Side-chain swaps in a nanobody against a bacterial DUF952 protein

The target is a bacterial protein containing a DUF952 domain. The site combines a helical face with a neighbouring strand edge and loops, offering hydrophobic side chains, exposed backbone and several charges.

Target sequence: MPADIRPDKTYVFHFCRQKDWENAIETGRYHGSELDQRDGFIHFSTAGQVRETAALHLEGIQDLVLLQIEADSLGDALKWEPSRGGILFPHLYGALHIDQVIAAYPLQLDEAGQHIFPDLGQ

Starting nanobody: QVQLVESGGGLVQAGGSLRLSCAASGSVSGIAIMGWYRQAPGKQRELVAAINRAGSTVYADSVKGRFTLSRDNAKNTVYLQMNSLKPEDTAVYYCNVQVRRFYWGQGTQVTVSS

Folding the sequences together gives this model.
């Protein structure tokens, strides 16, 4: 069988505080930030959206963890809805189960106070 | 209290293979994510591959198709099979597990000669 004949995977990303991720591992579920709970869905970003989201909303926060999830694992609860600038953002209507997260990246700040992102492949 | 025992690094010629292992012990019930990071001199530590309890994986683009990550939940051990190695893969490879906190191994040198 030729390698890489599977459909491309699409990833979505969520910023959470380190303590919230640690608590989610303990309980098995992550219910979102205070903002997510107020809005009624967990805010996600694509790889192309993460830097602007961090710069606009999370500047200077030192205890961020970036979670990576395969979009297909979230099923119909993941909706693509217009938000900032009228472009589509992924929103999860429901809790995130920790077994849906495939990687977690503690984010550091550079000297200018901007978050340093890993290579997310986009 | 988590202890990580890494093995399998070393010197290999380009095109060769190595298999890294990392066994976690101690307070390890319910390890959420296991994986490998690497750091070459003068570079930032980067994710190589990660695997969750369900067996779903992610790979850095630079290693896709050449590296395979697998996990034995009964032994709390993660394995990284590295094939078609290139000199650019030269780095210290660090095992990482996430129980609640991030736990890191001491690092295993991988050197790929031309």
């Amino acid at each position: 069988m030729p390698a890489d004949i599977r459909p491309d995977k699409t990833y979505v990303f969520h910023f959470c505080r380190q303590k919230d991720w640690e608590n989610a591992i303990e309980t098995g579920r992550y219910h979102g930030s205070e903002l997510d709970q107020r809005d009624g869905f967990i805010h996600f970003s694509t790889a192309g959206q993460v830097r602007e989201t961090a710069a606009l909303h999370l500047e200077g926060i030192q205890d961020l963890v970036l979670l990576q999830i395969e979009a297909d694992s979230l099923g119909d609860a993941l909706k693509w809805e217009p938000s900032r600038g009228g472009i589509l953002f992924p929103h999860l209507y429901g809790a995130l189960h920790i077994d849906q997260v495939i990687a977690a990246y503690p984010l550091q700040l550079d000297e200018a106070g901007q978050h340093i992102f890993p290579d997310l492949g986009q | 209290q988590v202890q990580l025992v890494e093995s399998g690094g070393g010197l290999v010629q380009a095109g060769g293979s190595l298999r890294l292992s990392c066994a976690a012990s101690g307070s390890v019930s319910g390890i959420a994510i296991m994986g490998w990071y690497r750091q070459a001199p003068g570079k930032q530590r980067e994710l190589v591959a990660a695997i969750n309890r369900a067996g779903s994986t992610v790979y850095a683009d630079s290693v896709k198709g050449r590296f395979t990550l697998s996990r034995d939940n009964a032994k709390n051990t993660v394995y990284l099979q590295m094939n078609s190695l290139k000199p650019e893969d030269t780095a210290v490879y660090y095992c990482n597990v996430q129980v609640r906190r991030f736990y890191w191994g001491q690092g295993t040198q991988v050197t790929v000669s031309s």

Numbering is sequential along each chain, not by an antibody scheme. All structures and binding changes here were computed, not measured.

The target's helical face includes Q18, W21, E22, I25 and E26, and the stretch from D99 to P106 runs from a helix into a strand. Nearby lie its K9, Y11 and V65. Swapped residues always belong to the nanobody. Each mutant was made from, and compared with, the current lead, initially the starting nanobody.

The first mutant was A32V, in CDR1, where alanine rested against target I25. It was about as good a predicted binder as the start and was not kept. Valine met the same residue, and nanobody Q98 also reached it, but the extra hydrophobic bulk apparently added little.

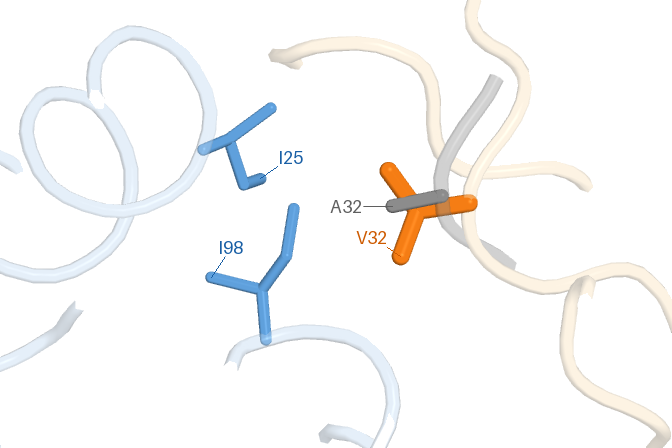
A32V beside target I25 and I98, with the old side chain gray, the new one orange and target residues blue. These views use one predicted model apiece and draw its polar contacts as dashes; some don't hold up in repeat predictions, and the text doesn't count them.

Next came I33M+R100Y. I33 in CDR1 lay against target A103, and R100 in CDR3 formed a salt bridge with target E26. The result was a far poorer predicted binder, which the model could not place reliably. Removing a positive charge beside an acidic helix may have hurt, but so may the longer, more flexible methionine.

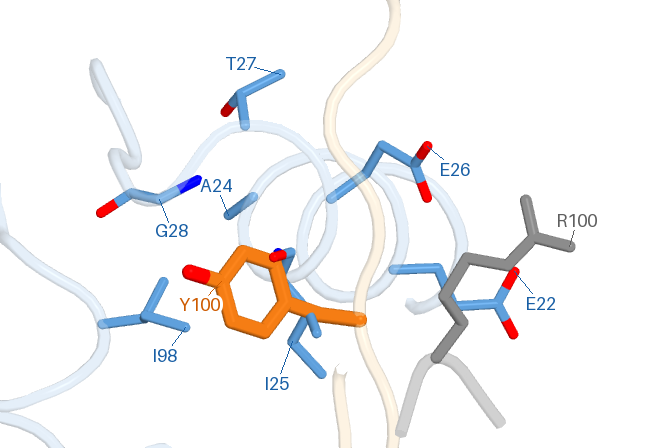
R100Y, overlaid on the lead's pose, with target E22, I25 and E26.

In T57D+Q98N, the CDR2 threonine had only grazed target K9, Y11 and I102, while the CDR3 glutamine hydrogen-bonded to target W21. This was a better predicted binder and became the current lead. D57 made a salt bridge and a backbone hydrogen bond with target K9, and the shorter N98 kept the bond to W21. Either the charge pairing or a neater fit at the tryptophan could have helped.

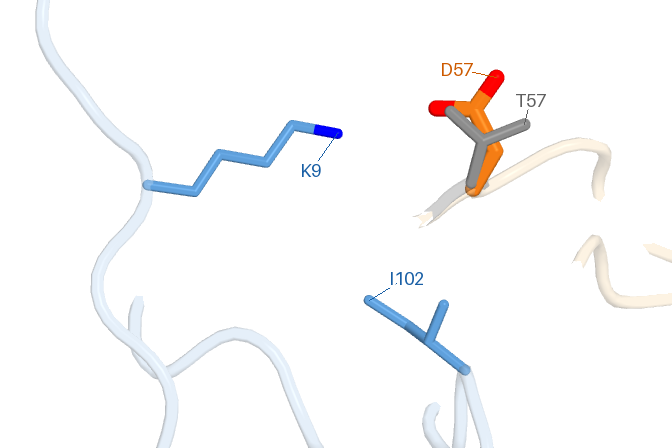
T57D with target K9 and I102.

N98F+F102Y changed two CDR3 residues: N98, bonded to target W21, and F102, nestled against target Q18, V65, A104 and P106. A far poorer predicted binder emerged, with no dependable binding geometry. Both swaps added bulk, so crowding was a plausible cause.

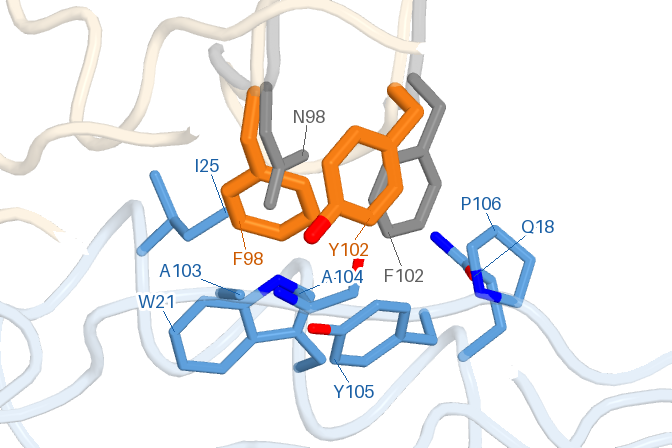
N98F+F102Y, overlaid on the lead's pose, near target W21, A104 and P106.

N52F+D57Y put aromatic rings into CDR2. N52 had hydrogen-bonded to the backbone of target D99 and V101, and D57 had paired with target K9. This mutant was a much poorer predicted binder, and its placement was uncertain. Phenylalanine cannot reproduce an amide's hydrogen bonds, and tyrosine lacks aspartate's charge, though their separate costs were unknown.

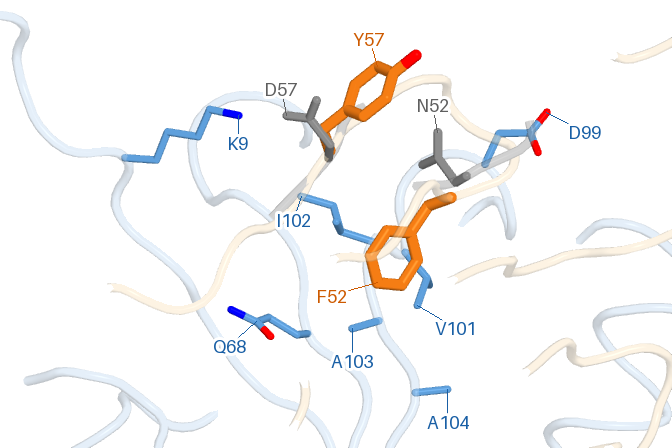
N52F+D57Y, overlaid on the lead's pose, near target K9, D99 and V101.

G30H+V99A altered a CDR1 and a CDR3 position, each of which only brushed target I25. The pair gave a far better predicted binder and took over as the current lead. H30 lightly touched target I25 and E26, and A99 stayed at the fringe of I25. Those faint contacts did not explain so large a gain. A change in loop shape was possible, but neither swap was tested alone.

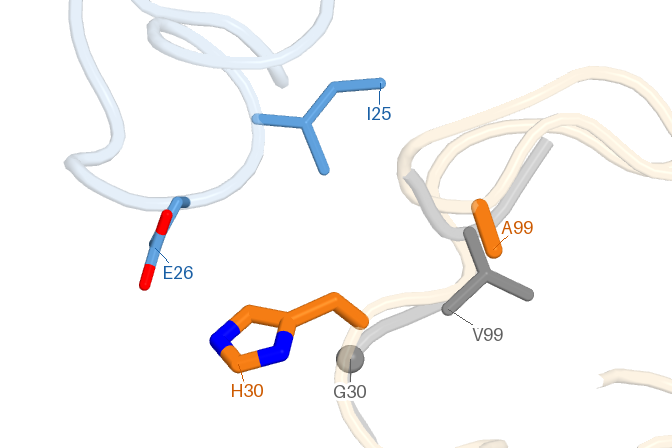
G30H+V99A with target I25 and E26.

F102Y was then tried by itself, replacing the ring that sat against target V65, A104 and P106. It made a far poorer predicted binder. Tyrosine touched target Q18 and P106 but lost V65 and A104. The added hydroxyl probably displaced the ring from a close-fitting nonpolar patch. This swap alone could also have accounted for the earlier N98F+F102Y result.

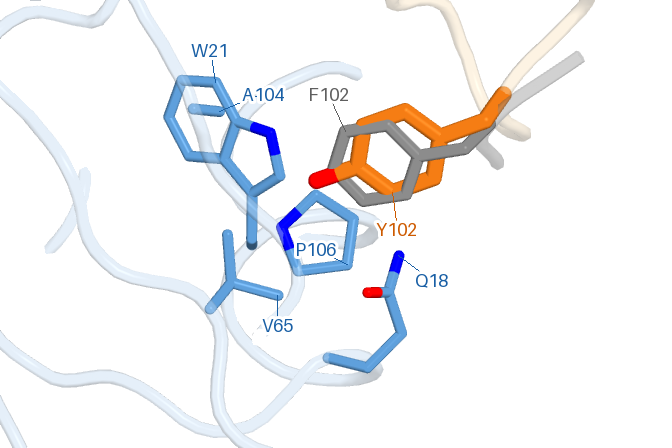
F102Y among target Q18, W21, V65, A104 and P106.

I51N+R100Y replaced a CDR2 residue that skimmed target I102, along with the arginine paired with target E26. The mutant proved a much poorer predicted binder, without a trustworthy docked arrangement. R100Y had now appeared in two large losses, casting suspicion on the missing charge. However, position 51 usually points into a nanobody's core, where asparagine could also be disruptive.

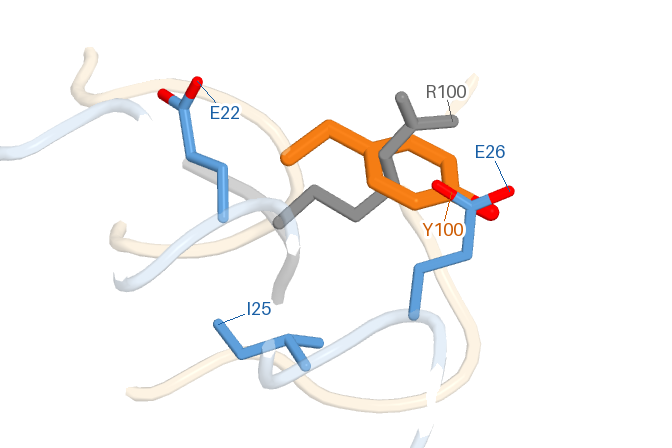
R100Y with target E22, I25 and E26.

With N52H+D57E, the residues at stake were the asparagine bonded to the backbone of target D99 and V101 and the aspartate bridging to target K9. This was a far poorer predicted binder, and the model settled on no clear complex. Glutamate preserved the charge and histidine could still form hydrogen bonds, so size and geometry likely mattered beyond general chemical type.

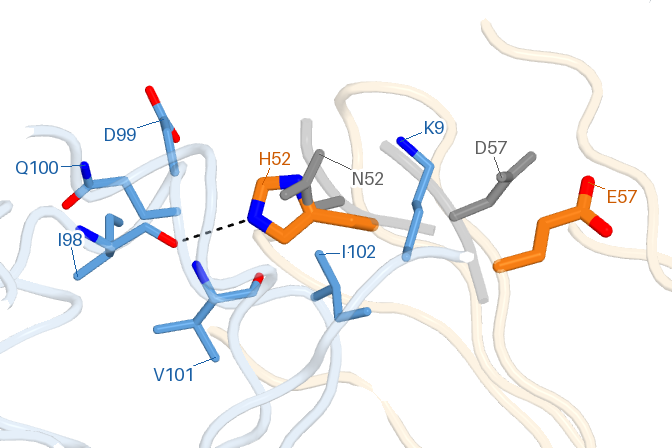
N52H+D57E near target K9, D99 and V101.

N98V exchanged the amide bonded to target W21 for a small, branched hydrophobe. It was a better predicted binder and became the current lead. Valine lay against W21, nanobody A99 gained a backbone hydrogen bond to that tryptophan, and R100 gained one to target Q18. R100 also reached target I25, while nanobody A32 lost touch with it. Nonpolar contact with the indole ring seemed to seat CDR3 more favorably, bringing its backbone into play.

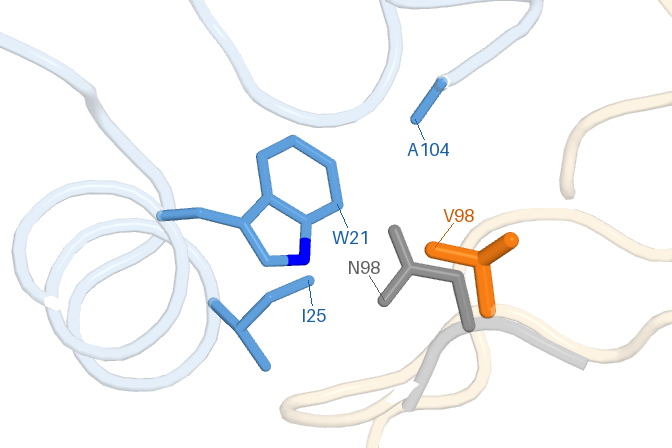
N98V with target W21, I25 and A104.

I51V+F102L trimmed both the isoleucine at the margin of target I102 and the phenylalanine covering target V65, A104 and P106. The outcome was a poorer predicted binder. V51 remained marginal, and L102 retained only P106. Nanobody Y37 and V98 picked up contacts with target A104, but R53 lost its salt bridge to target D99. Leucine probably filled the patch less fully than the ring, although I51V may have contributed.

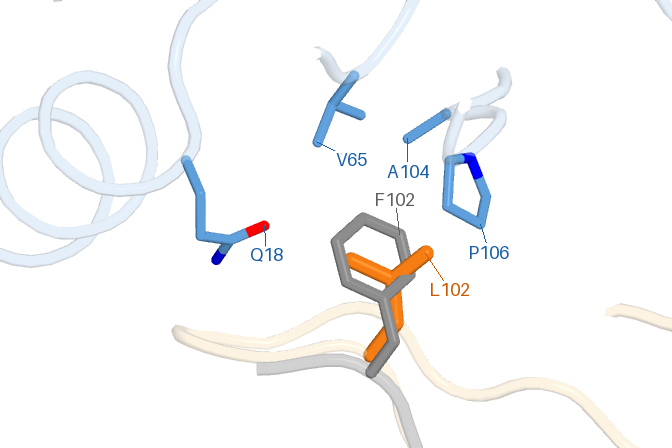
F102L with target Q18, V65, A104 and P106.

In S56P+R100G, the CDR2 serine had rested on target I102. The arginine by now lay along target E22, I25 and E26, forming salt bridges with the glutamates and a backbone hydrogen bond with Q18. This pair was a far poorer predicted binder whose position could not be pinned down. Glycine removed all of those side-chain interactions, and proline may also have strained CDR2.

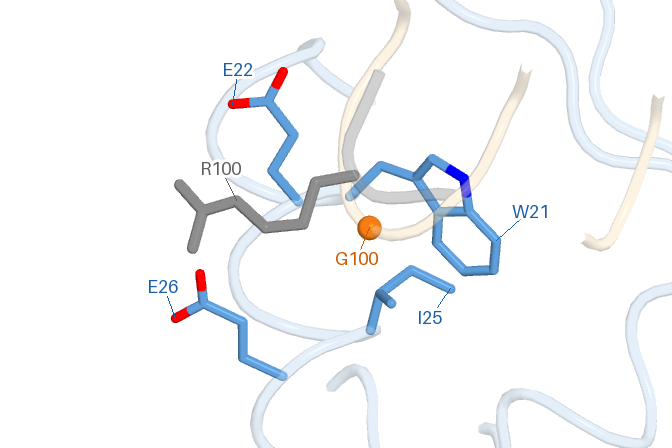
R100G with target W21, E22, I25 and E26.

V98N+A99T changed the valine lying against target W21 and the alanine whose backbone bonded to it. Compared with the current lead, it was a poorer predicted binder. N98 hydrogen-bonded to W21, but T99 merely grazed target I25, and R100 lost its backbone bond to target Q18. Nanobody H30 and I33 also lost contacts, while A32 regained target I25. This looked largely like N98V in reverse, with threonine's share unresolved.

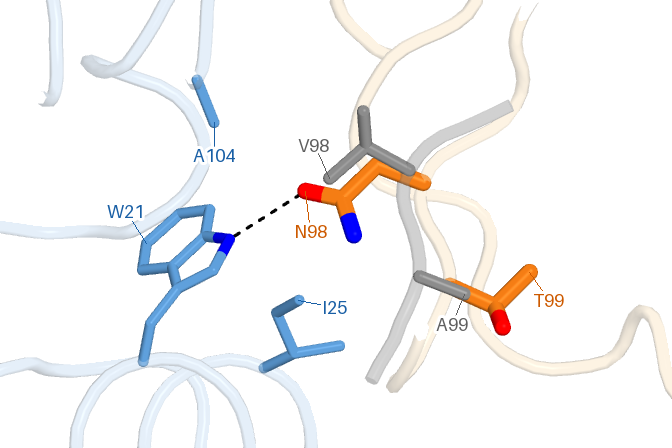
V98N+A99T with target W21, I25 and A104.

D57V removed the acid that held target K9 through a salt bridge and a backbone hydrogen bond. As a predicted binder it was about level with the current lead, which stayed. Valine only brushed target K9, Y11 and I102, and nanobody R53 lost its bridge to target D99. These charge pairs were apparently worth little, perhaps because water competes well for them.

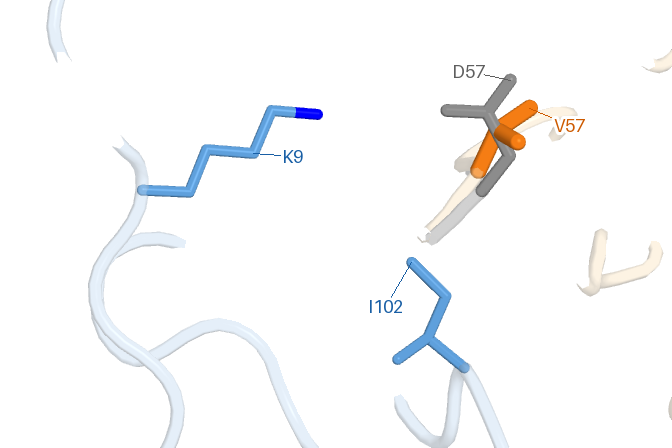
D57V with target K9 and I102.

A99M+F102Y enlarged the alanine backbone-bonded to target W21 and the ring seated on target V65, A104 and P106. The mutant was a much poorer predicted binder and had no convincing orientation. Since F102Y had caused a large loss alone, little could be inferred about methionine.

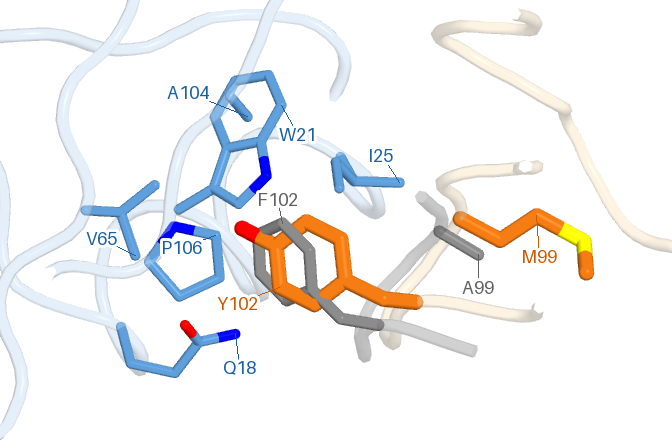
A99M+F102Y near target W21, I25, V65, A104 and P106.

I31K+V98N combined a CDR1 position lacking any consistent target contact with the valine against target W21. It came out a far poorer predicted binder. K31 found no steady partner either. N98 bonded to and rested against W21, which nanobody F102 also reached, but the backbone bonds from A99 and R100 disappeared, as did the H30 contact with target I25. Reversing N98V probably explained part of the drop, and lysine may have disturbed CDR1.

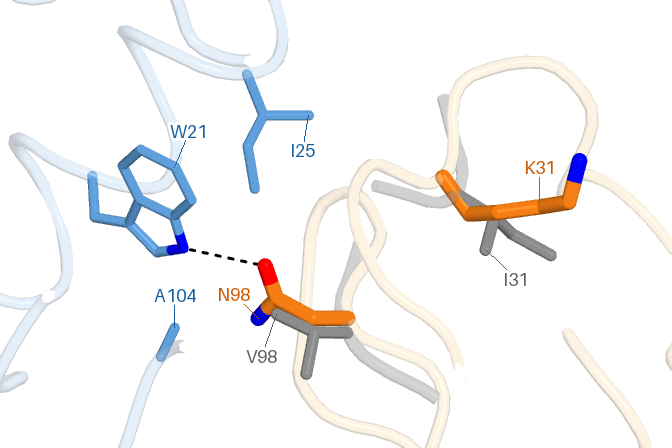
I31K+V98N with target W21, I25 and A104.

D57N replaced the aspartate paired with target K9 by its neutral amide. It was neither a better nor a poorer predicted binder to any clear degree, and was not carried forward. N57 let go of K9 and only skimmed target Y11 and I102. Together with D57V, this suggested that the charge was dispensable, and that the N52 swaps were the likelier trouble in the N52F+D57Y and N52H+D57E mutants.

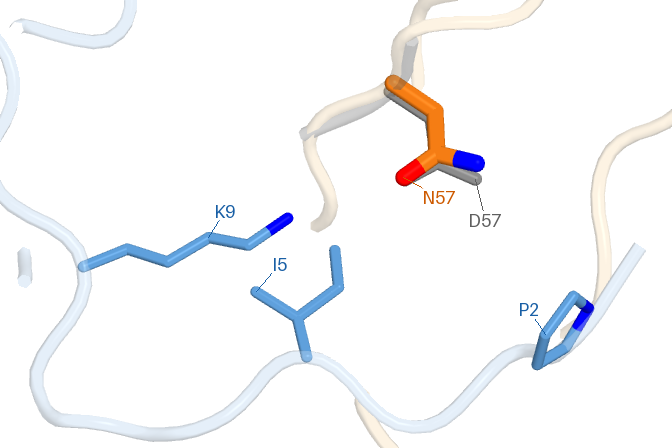
D57N with target P2, I5 and K9.

V98R+F102Y altered the valine on target W21 and the phenylalanine on target V65, A104 and P106. A far poorer predicted binder resulted. R98 hydrogen-bonded to target Q18 and lay against W21 and A104, while Y102 bonded to the A104 backbone and kept P106 but lost V65. The new polar contacts seemingly could not make up for the phenylalanine's fit, and arginine's own effect remained unclear.

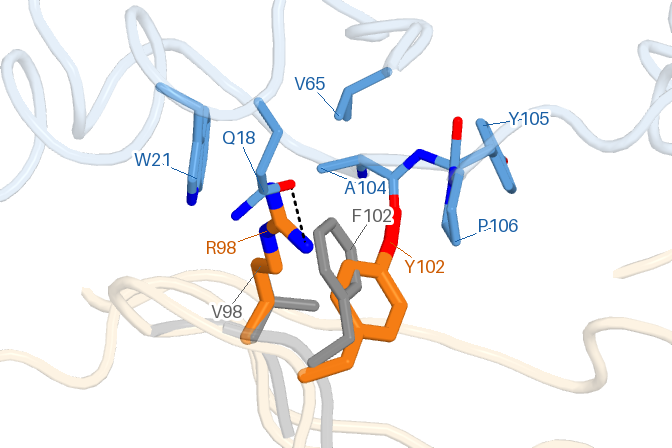
V98R+F102Y near target Q18, W21, V65, A104 and P106.

V58I+F102E changed a CDR2 valine resting against target Y11 and I102, plus the ring over target V65, A104 and P106. It was a much poorer predicted binder, with no reliable model of the complex. A carboxylate on that nonpolar patch was the likelier cause, though V58I was never isolated.

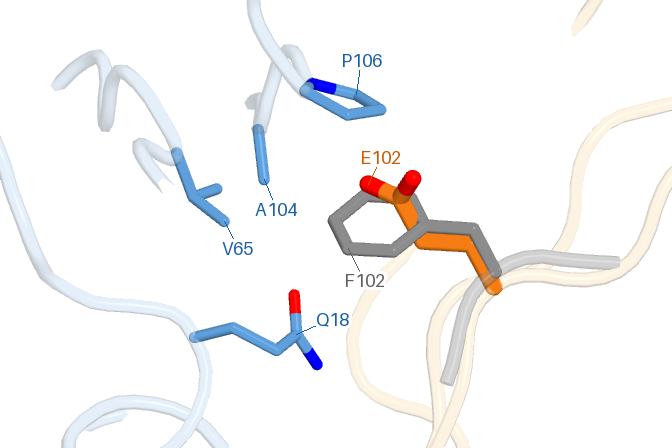
F102E, overlaid on the lead's pose, with target Q18, V65, A104 and P106.

The best design overall was the lead established by N98V, carrying G30H+T57D+Q98V+V99A relative to the start. It was a far better predicted binder than the starting nanobody, with a confidently modelled interface.

Final nanobody: QVQLVESGGGLVQAGGSLRLSCAASGSVSHIAIMGWYRQAPGKQRELVAAINRAGSDVYADSVKGRFTLSRDNAKNTVYLQMNSLKPEDTAVYYCNVVARRFYWGQGTQVTVSS

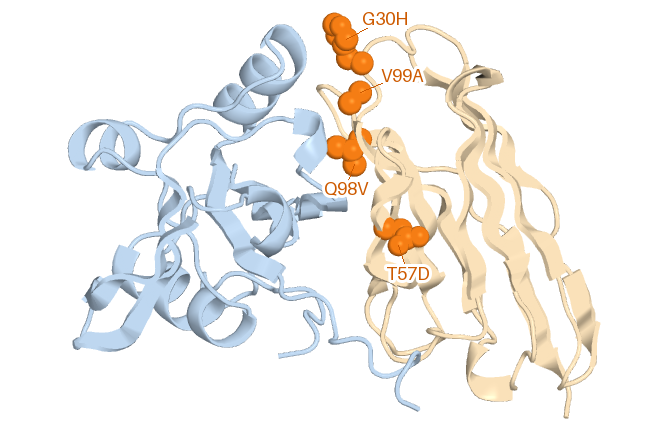
The final complex, with the target pale blue, the nanobody pale orange and side chains that differ from the start as orange spheres.

For this target, the predictions favored hydrophobic fit in CDR3, supported by backbone hydrogen bonds. The clearest preferences were phenylalanine at nanobody position 102, against target V65, A104 and P106, and valine over asparagine at 98, against target W21. Histidine at 30 and alanine at 99, both near target I25, were favored as a pair. Arginine at 100 suited target E22 and E26, and asparagine at 52 suited the backbone of target D99 and V101, although neither was swapped alone. Nanobody I33, S56 and V58 covered the area around target I102, while framework Y37 and L47 met target Y105.

Position 57 accepted aspartate, valine or asparagine despite the salt bridge at stake, and 32 accepted alanine or valine in the starting design. The predictions argued most directly against tyrosine at 102 and, on evidence from paired swaps, against leucine or glutamate there, larger residues at 52, and removing the arginine at 100.